Client: The target is ribonuclease VapC from the Terrabacteria group: MALTVLDAGVLIAVLNGRDVHHIAARRALSSEVGAGQELVLPASVYAEILVEPHQRGATAVRQVDAFVAALPARVEAIDTMTAQTAARIRARHRTLRLPDAFVIATAHVLDADHVLTTDRRWPRALGVAVRVVVVG

My starting nanobody, numbered sequentially, is: QVQLVESGGGLVQPGGSLRLSCAASRSIAGIPGSGWYRQAPGKERESVASHSILGSPEYADSVKGRFTISRDNAKNTVYLQMNSLKPEDTAVYYCTTELLLELPPSWGQGTQVTVSS

Predicted structure:
Amino acid sequence: MALTVLDAGVLIAVLNGRDVHHIAARRALSSEVGAGQELVLPASVYAEILVEPHQRGATAVRQVDAFVAALPARVEAIDTMTAQTAARIRARHRTLRLPDAFVIATAHVLDADHVLTTDRRWPRALGVAVRVVVVG
Amino acid sequence: QVQLVESGGGLVQPGGSLRLSCAASRSIAGIPGSGWYRQAPGKERESVASHSILGSPEYADSVKGRFTISRDNAKNTVYLQMNSLKPEDTAVYYCTTELLLELPPSWGQGTQVTVSS
């Protein structure tokens, strides 16, 4: 399977034209799709990108859902095995936030090709390939 | 490919109003961003207004409070409402949309706006 797991920062950057990573995130996502990758949103990432839309109202929520539906993408549930894996990762990497640990754990459980993120501060030795979207 | 067609330009007196339309050849409901640019004779193209799903609309300082960007997903159309027009608003106006699979962004052919007495 050709799978790329997405961090929330990538999708937030694509959805917000004022994000410093906006252009770079669009290019990175387009490159993944062009290479035949299926995009995977851990359920935690899906929740993250919907927080602000729910504060704005139903129209904003529908627009985000329409965007996700237009991608070759799926939302991946977080089951007990993924949660246990995320806890282990967070315990080993104490600066990693739990939502980030869910992204990495999802990539481990699915044996994904890599994770795409905008966060340059993720630690090394996570056991999955990480591609960082950089400005410029 | 998405094709964009601008309309609604014309000749208008200072203080007047125009509404520009940008019709898209396919659905824009999931498009992350749309915008309007303008280019006056002998000047560089400049961003006028932009809108994205998560961001607030942005406007050039010269048009804030006078121009409003909007979209109608059911009609696949992006609008620019231009009020209190000034001679310095005279330009060709272009719309753009940002589709994930189309890099660089799609552009329309433009519509002329002329503000003069």

Consultant: All structures and binding outcomes here are computed, not measured.

Client: Tighter or looser binding after Pro32→Ile?

Consultant: In the binder's CDR1, Pro32 rests against target Val14 and Phe67. The prediction is neither, really. Ile keeps both and adds target Arg26, while binder Leu103 loses target Arg27, so the changes may offset. The parent sequence stays.

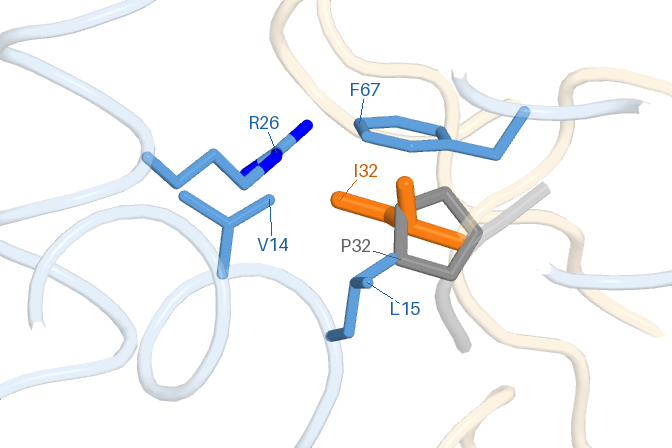
Pro32→Ile near target Val14, Arg26 and Phe67, with the old side chain gray, the new one orange and target residues blue. Each close-up shows one of several predicted models, with close polar atoms joined by dashes; only those that persist from model to model count as bonds in the text.

Client: Would Pro32→Tyr + Leu101→Ser be preferred over the parent sequence?

Consultant: Pro32 meets target Val14 and Phe67, and Leu101 in CDR3 meets target Val33. No, the parent is predicted to bind far better. This candidate has no reliable pose. Tyr may crowd the site, or Ser may sacrifice hydrophobic contact.

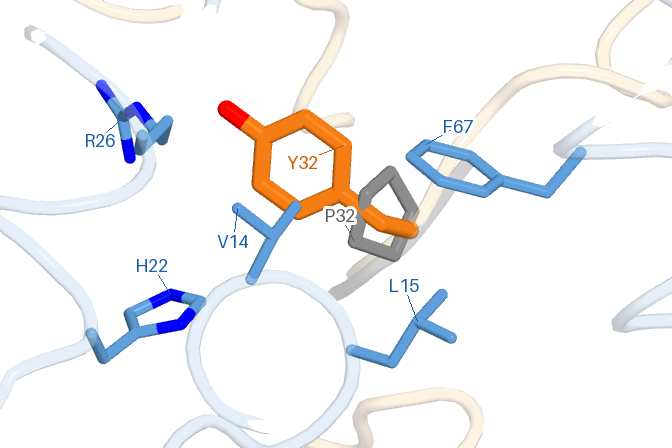
Pro32→Tyr near target Val14, Arg26 and Phe67.

Client: Is Gly30→Val + Ile31→Val worth synthesizing for tighter binding?

Consultant: In CDR1, Gly30 only grazes target Ala66 and Phe67, and Ile31 has no lasting contact. Yes, likely worth it: predicted binding improves. Val30 settles onto target Ala66, Phe67 and Ala70, while Val31 stays uninvolved. Covering that hydrophobic patch plausibly helps, though neither substitution is isolated. Both enter the parent sequence.

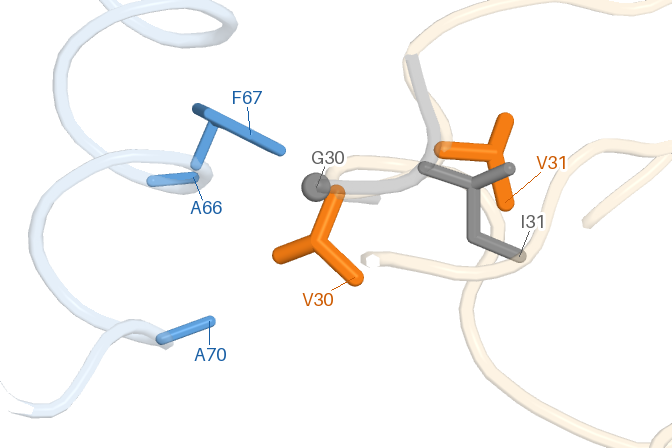
Gly30→Val + Ile31→Val with target Ala66, Phe67 and Ala70.

Client: Give a verdict on Glu102→Leu: tighter, looser or the same?

Consultant: The backbone of Glu102 in CDR3 hydrogen-bonds to target Arg26. Looser, by prediction. Leu lies against target Arg27 and Ser30 instead, and binder Val30 loses target Phe67. Removing an acid near these arginines may cost more than the new packing returns.

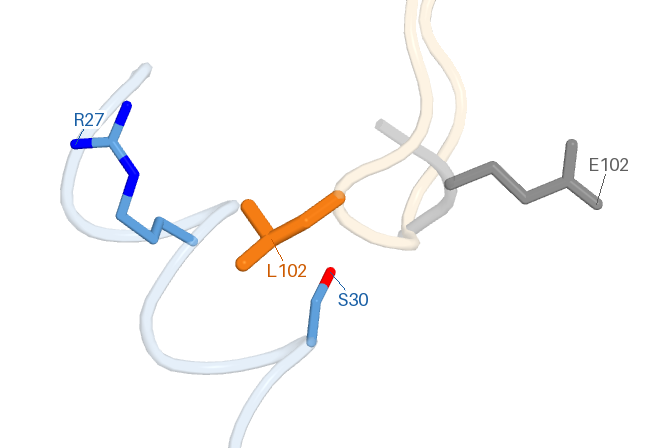
Glu102→Leu near target Arg27 and Ser30, with the old binder laid onto the new pose.

Client: Tighter or looser after Glu98→Asp?

Consultant: Glu98 in CDR3 hydrogen-bonds to target His22 and forms a salt bridge with target Arg26. Predicted binding is much looser, with no dependable pose. Asp keeps the charge but is one carbon shorter, so reach probably matters.

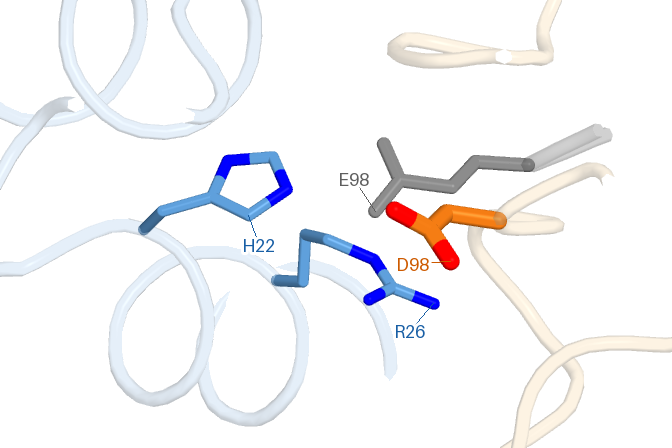
Glu98→Asp near target His22 and Arg26.

Client: Would Ser56→Thr + Leu101→Ile beat the parent sequence?

Consultant: Ser56 in CDR2 brushes target Arg18, and Leu101 now contacts target Leu29, Ser30 and Leu71. No, the prediction favors the parent. Thr56 only skims target Arg56, Ile101 only skims target Ser30, and CDR1 loses contact with target Ala66 and Phe67. Ile's branching near the backbone may fit poorly, but Thr could contribute too.

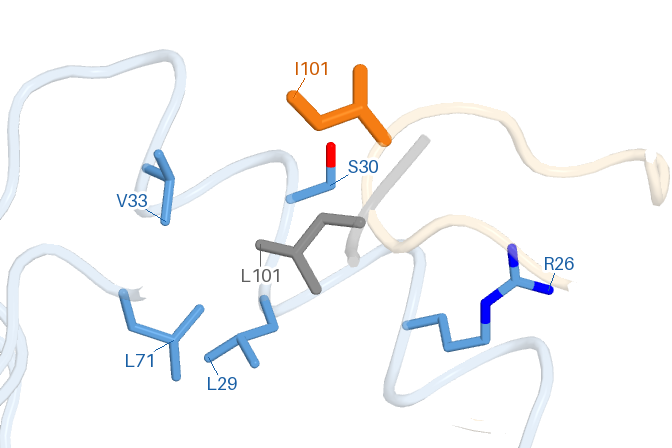
Leu101→Ile near target Leu29, Ser30, Val33 and Leu71.

Client: Is Ile53→Thr worth making?

Consultant: Ile53 in CDR2 nestles against target Leu15, Gln63 and Val64, and its backbone hydrogen-bonds to target Leu15 and Arg56. No, it is predicted to bind worse. Thr keeps all of these, so its contacts don't explain the result. A smaller, more polar side chain may suit this greasy spot less well.

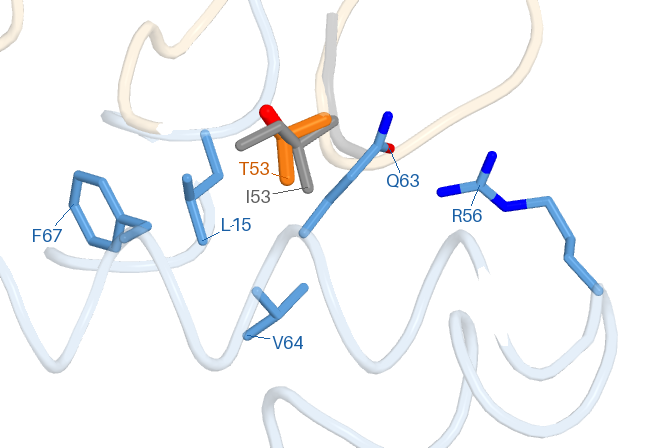
Ile53→Thr among target Leu15, Arg56, Gln63 and Val64.

Client: Your verdict on Val30→Leu + Leu103→Glu?

Consultant: Val30 covers target Ala66, Phe67 and Ala70, and Leu103 in CDR3 leans on target Arg27. Tighter, in the model. Leu30 reaches target Phe67, Ala70 and Leu71, and binder Ala29 takes over target Ala66, though binder Pro32 loses Phe67. Glu103 makes no stable contact. Leu's longer reach or the added negative charge near the target's arginines could be responsible. Both are carried forward.

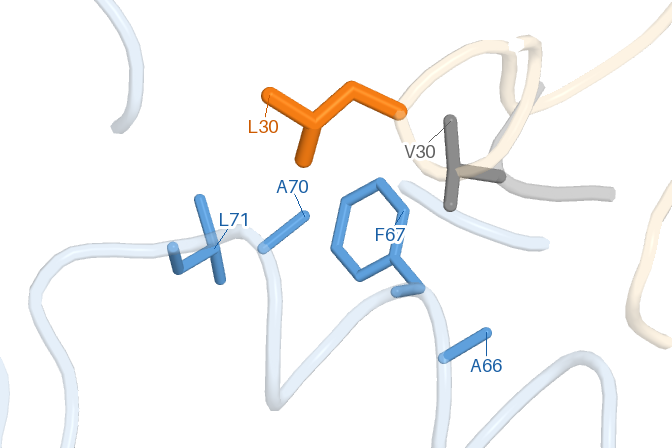
Val30→Leu with target Ala66, Phe67, Ala70 and Leu71.

Client: Tighter or looser after Gly55→Tyr + Leu100→Glu?

Consultant: The backbone of Gly55 in CDR2 hydrogen-bonds to target Glu52, and Leu100 in CDR3 sits against target Arg26, Leu29 and Phe67. Far looser is the prediction, and no convincing pose emerges. Burying a charge at 100 or forcing a ring into the loop at 55 could each explain it.

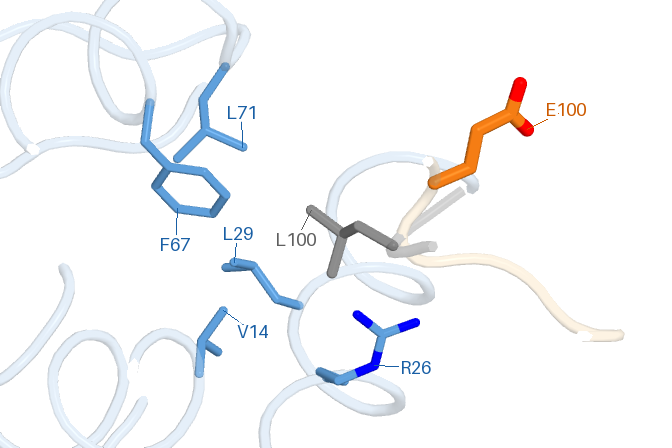
Leu100→Glu near target Arg26, Leu29 and Phe67.

Client: Would Pro32→Ile be preferred over the current parent sequence?

Consultant: Here Pro32 touches only target Val14. Yes, it is predicted to bind better. Ile adds target Arg26 and Phe67, and binder Glu98 regains its salt bridge to Arg26, lost when Leu30 and Glu103 came in. Earlier, Pro already reached Phe67, so Ile may now have a gap to fill. It joins the parent sequence.

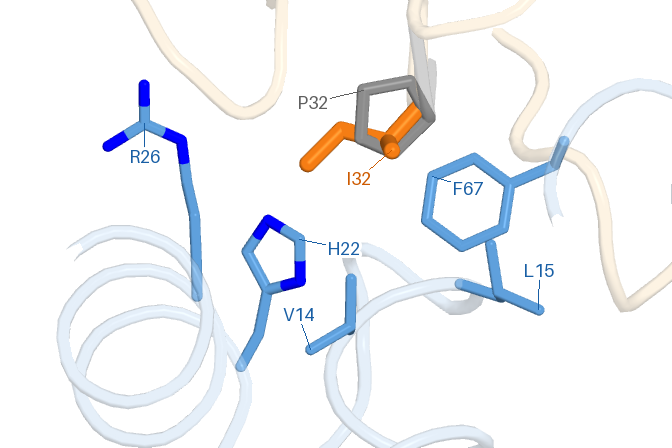
Pro32→Ile with target Val14, His22, Arg26 and Phe67.

Client: Is Gly55→Asp worth synthesizing?

Consultant: Gly55 offers its backbone to target Glu52. No, the prediction is weaker binding. Asp gains a salt bridge to target Arg18 but loses that hydrogen bond. Glycine may permit a loop shape that other residues strain, and Glu52 may repel an acid.

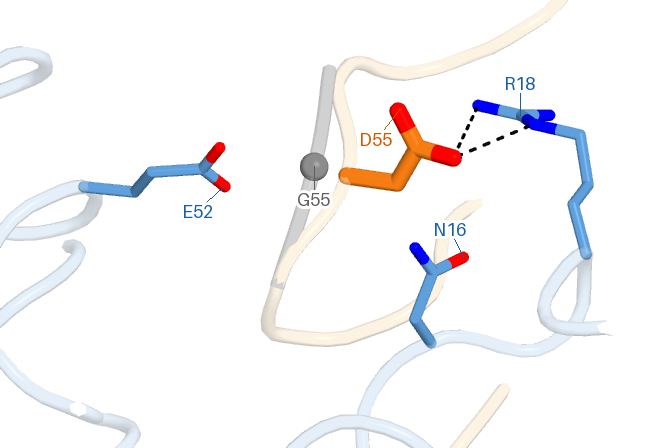
Gly55→Asp near target Asn16, Arg18 and Glu52.

Client: And the verdict on Glu58→Gln?

Consultant: Glu58 in CDR2 lies against target Arg18 and forms a salt bridge with it. Predicted binding is about the same. Gln keeps the packing without the charge, suggesting that this bridge adds little. The parent keeps Glu.

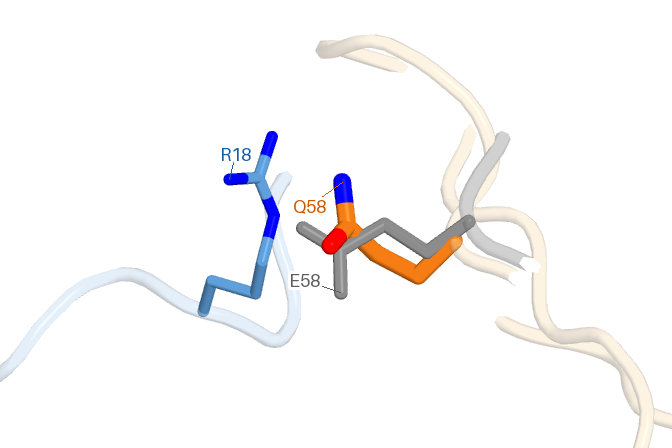
Glu58→Gln beside target Arg18.

Client: Tighter or looser after Ile32→Ser + Glu98→Arg?

Consultant: Ile32 contacts target Val14, Arg26 and Phe67, while Glu98 pairs with target His22 and Arg26. Much looser, as modelled. Ser hydrogen-bonds to Val14's backbone but gives up Arg26 and Phe67. Arg98 loses His22 and puts a positive charge beside Arg26. Lost packing and repulsion probably both hurt.

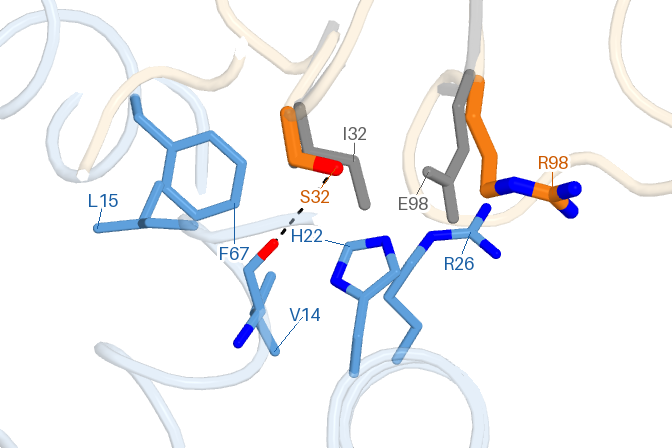
Ile32→Ser + Glu98→Arg near target Val14, His22, Arg26 and Phe67.

Client: Would Leu30→Thr + Gly55→Asp be preferred over the parent?

Consultant: Leu30 spans target Phe67, Ala70 and Leu71, and Gly55 bonds to target Glu52. No, the parent is expected to bind far better. Thr retains only Ala70, and Asp again trades Glu52 for target Arg18. Asp alone did less harm, so uncovering the hydrophobic patch likely deepens the loss.

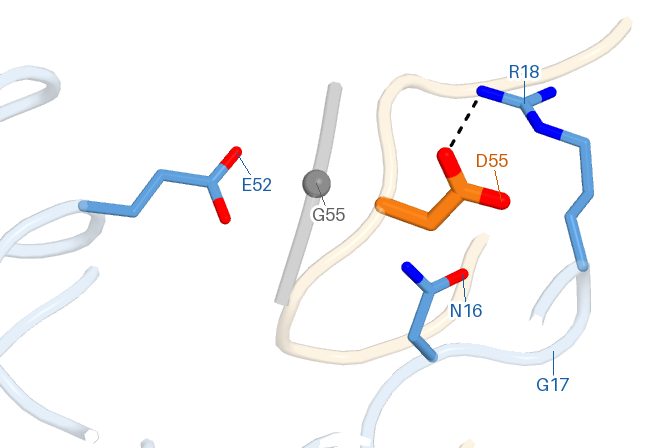
Gly55→Asp near target Asn16, Arg18 and Glu52.

Client: Is Leu99→Trp worth making?

Consultant: Leu99 in CDR3 contributes a backbone hydrogen bond to target Arg26. Yes, likely worth it, as predicted binding improves. Yet Trp hardly touches Arg26, and binder Glu102 loses its own bond there, so the contacts don't explain the gain. Trp might steady the loop. It enters the parent sequence.

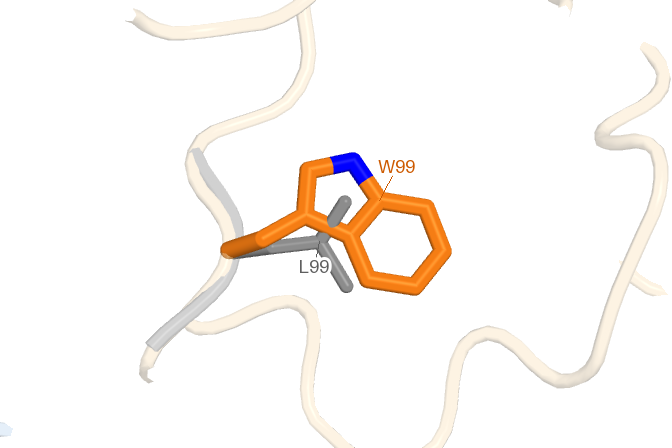
Leu99→Trp, with no target residue close enough to be drawn.

Client: What is the verdict on Leu30→Lys?

Consultant: Leu30 covers target Phe67, Ala70 and Leu71. Far looser, by prediction. Lys holds only Ala70, and binder Glu103 loses a salt bridge it has by now formed with target Arg27. A charged side chain seems a poor match for this hydrophobic patch.

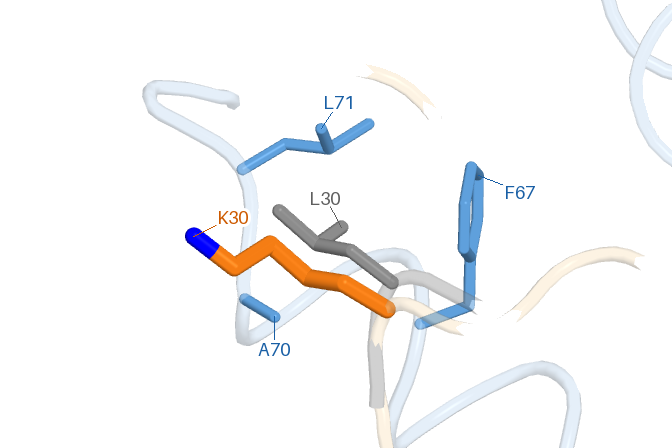
Leu30→Lys near target Phe67, Ala70 and Leu71.

Client: Which design is best overall?

Consultant: The one with Gly30→Leu + Ile31→Val + Pro32→Ile + Leu99→Trp + Leu103→Glu. It has a confidently modelled interface and is predicted to bind far better than the start: QVQLVESGGGLVQPGGSLRLSCAASRSIALVIGSGWYRQAPGKERESVASHSILGSPEYADSVKGRFTISRDNAKNTVYLQMNSLKPEDTAVYYCTTEWLLEEPPSWGQGTQVTVSS

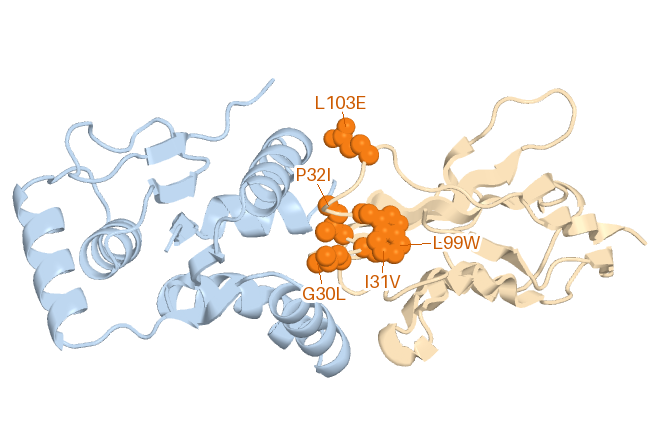
The final complex, with the target pale blue, the binder pale orange and side chains that differ from the start as orange spheres.

Client: What does this target want from a binder?

Consultant: The predictions favor hydrophobic cover around target Phe67, supplied by binder Leu30, Ile32, Ile53 and Leu100, with Leu101 nearby at target Ser30 and Val33. Binder Ile53 and Leu54 also make backbone hydrogen bonds with target Leu15, and Gly55 is best left without a side chain.

They also favor acids facing target His22, Arg26 and Arg27: Glu at binder 98 for its reach, with Glu102 and Glu103 alongside. Trp99 is preferred for unclear reasons, and the charge at 58 appears optional.

Avoid polar or charged residues at binder 30, Thr at 53, Asp at 55 or 98, and Leu at 102. Tyr or Ser at 32, Arg at 98, Glu at 100 and Ser or Ile at 101 are also suspect, though each appears only in a paired substitution.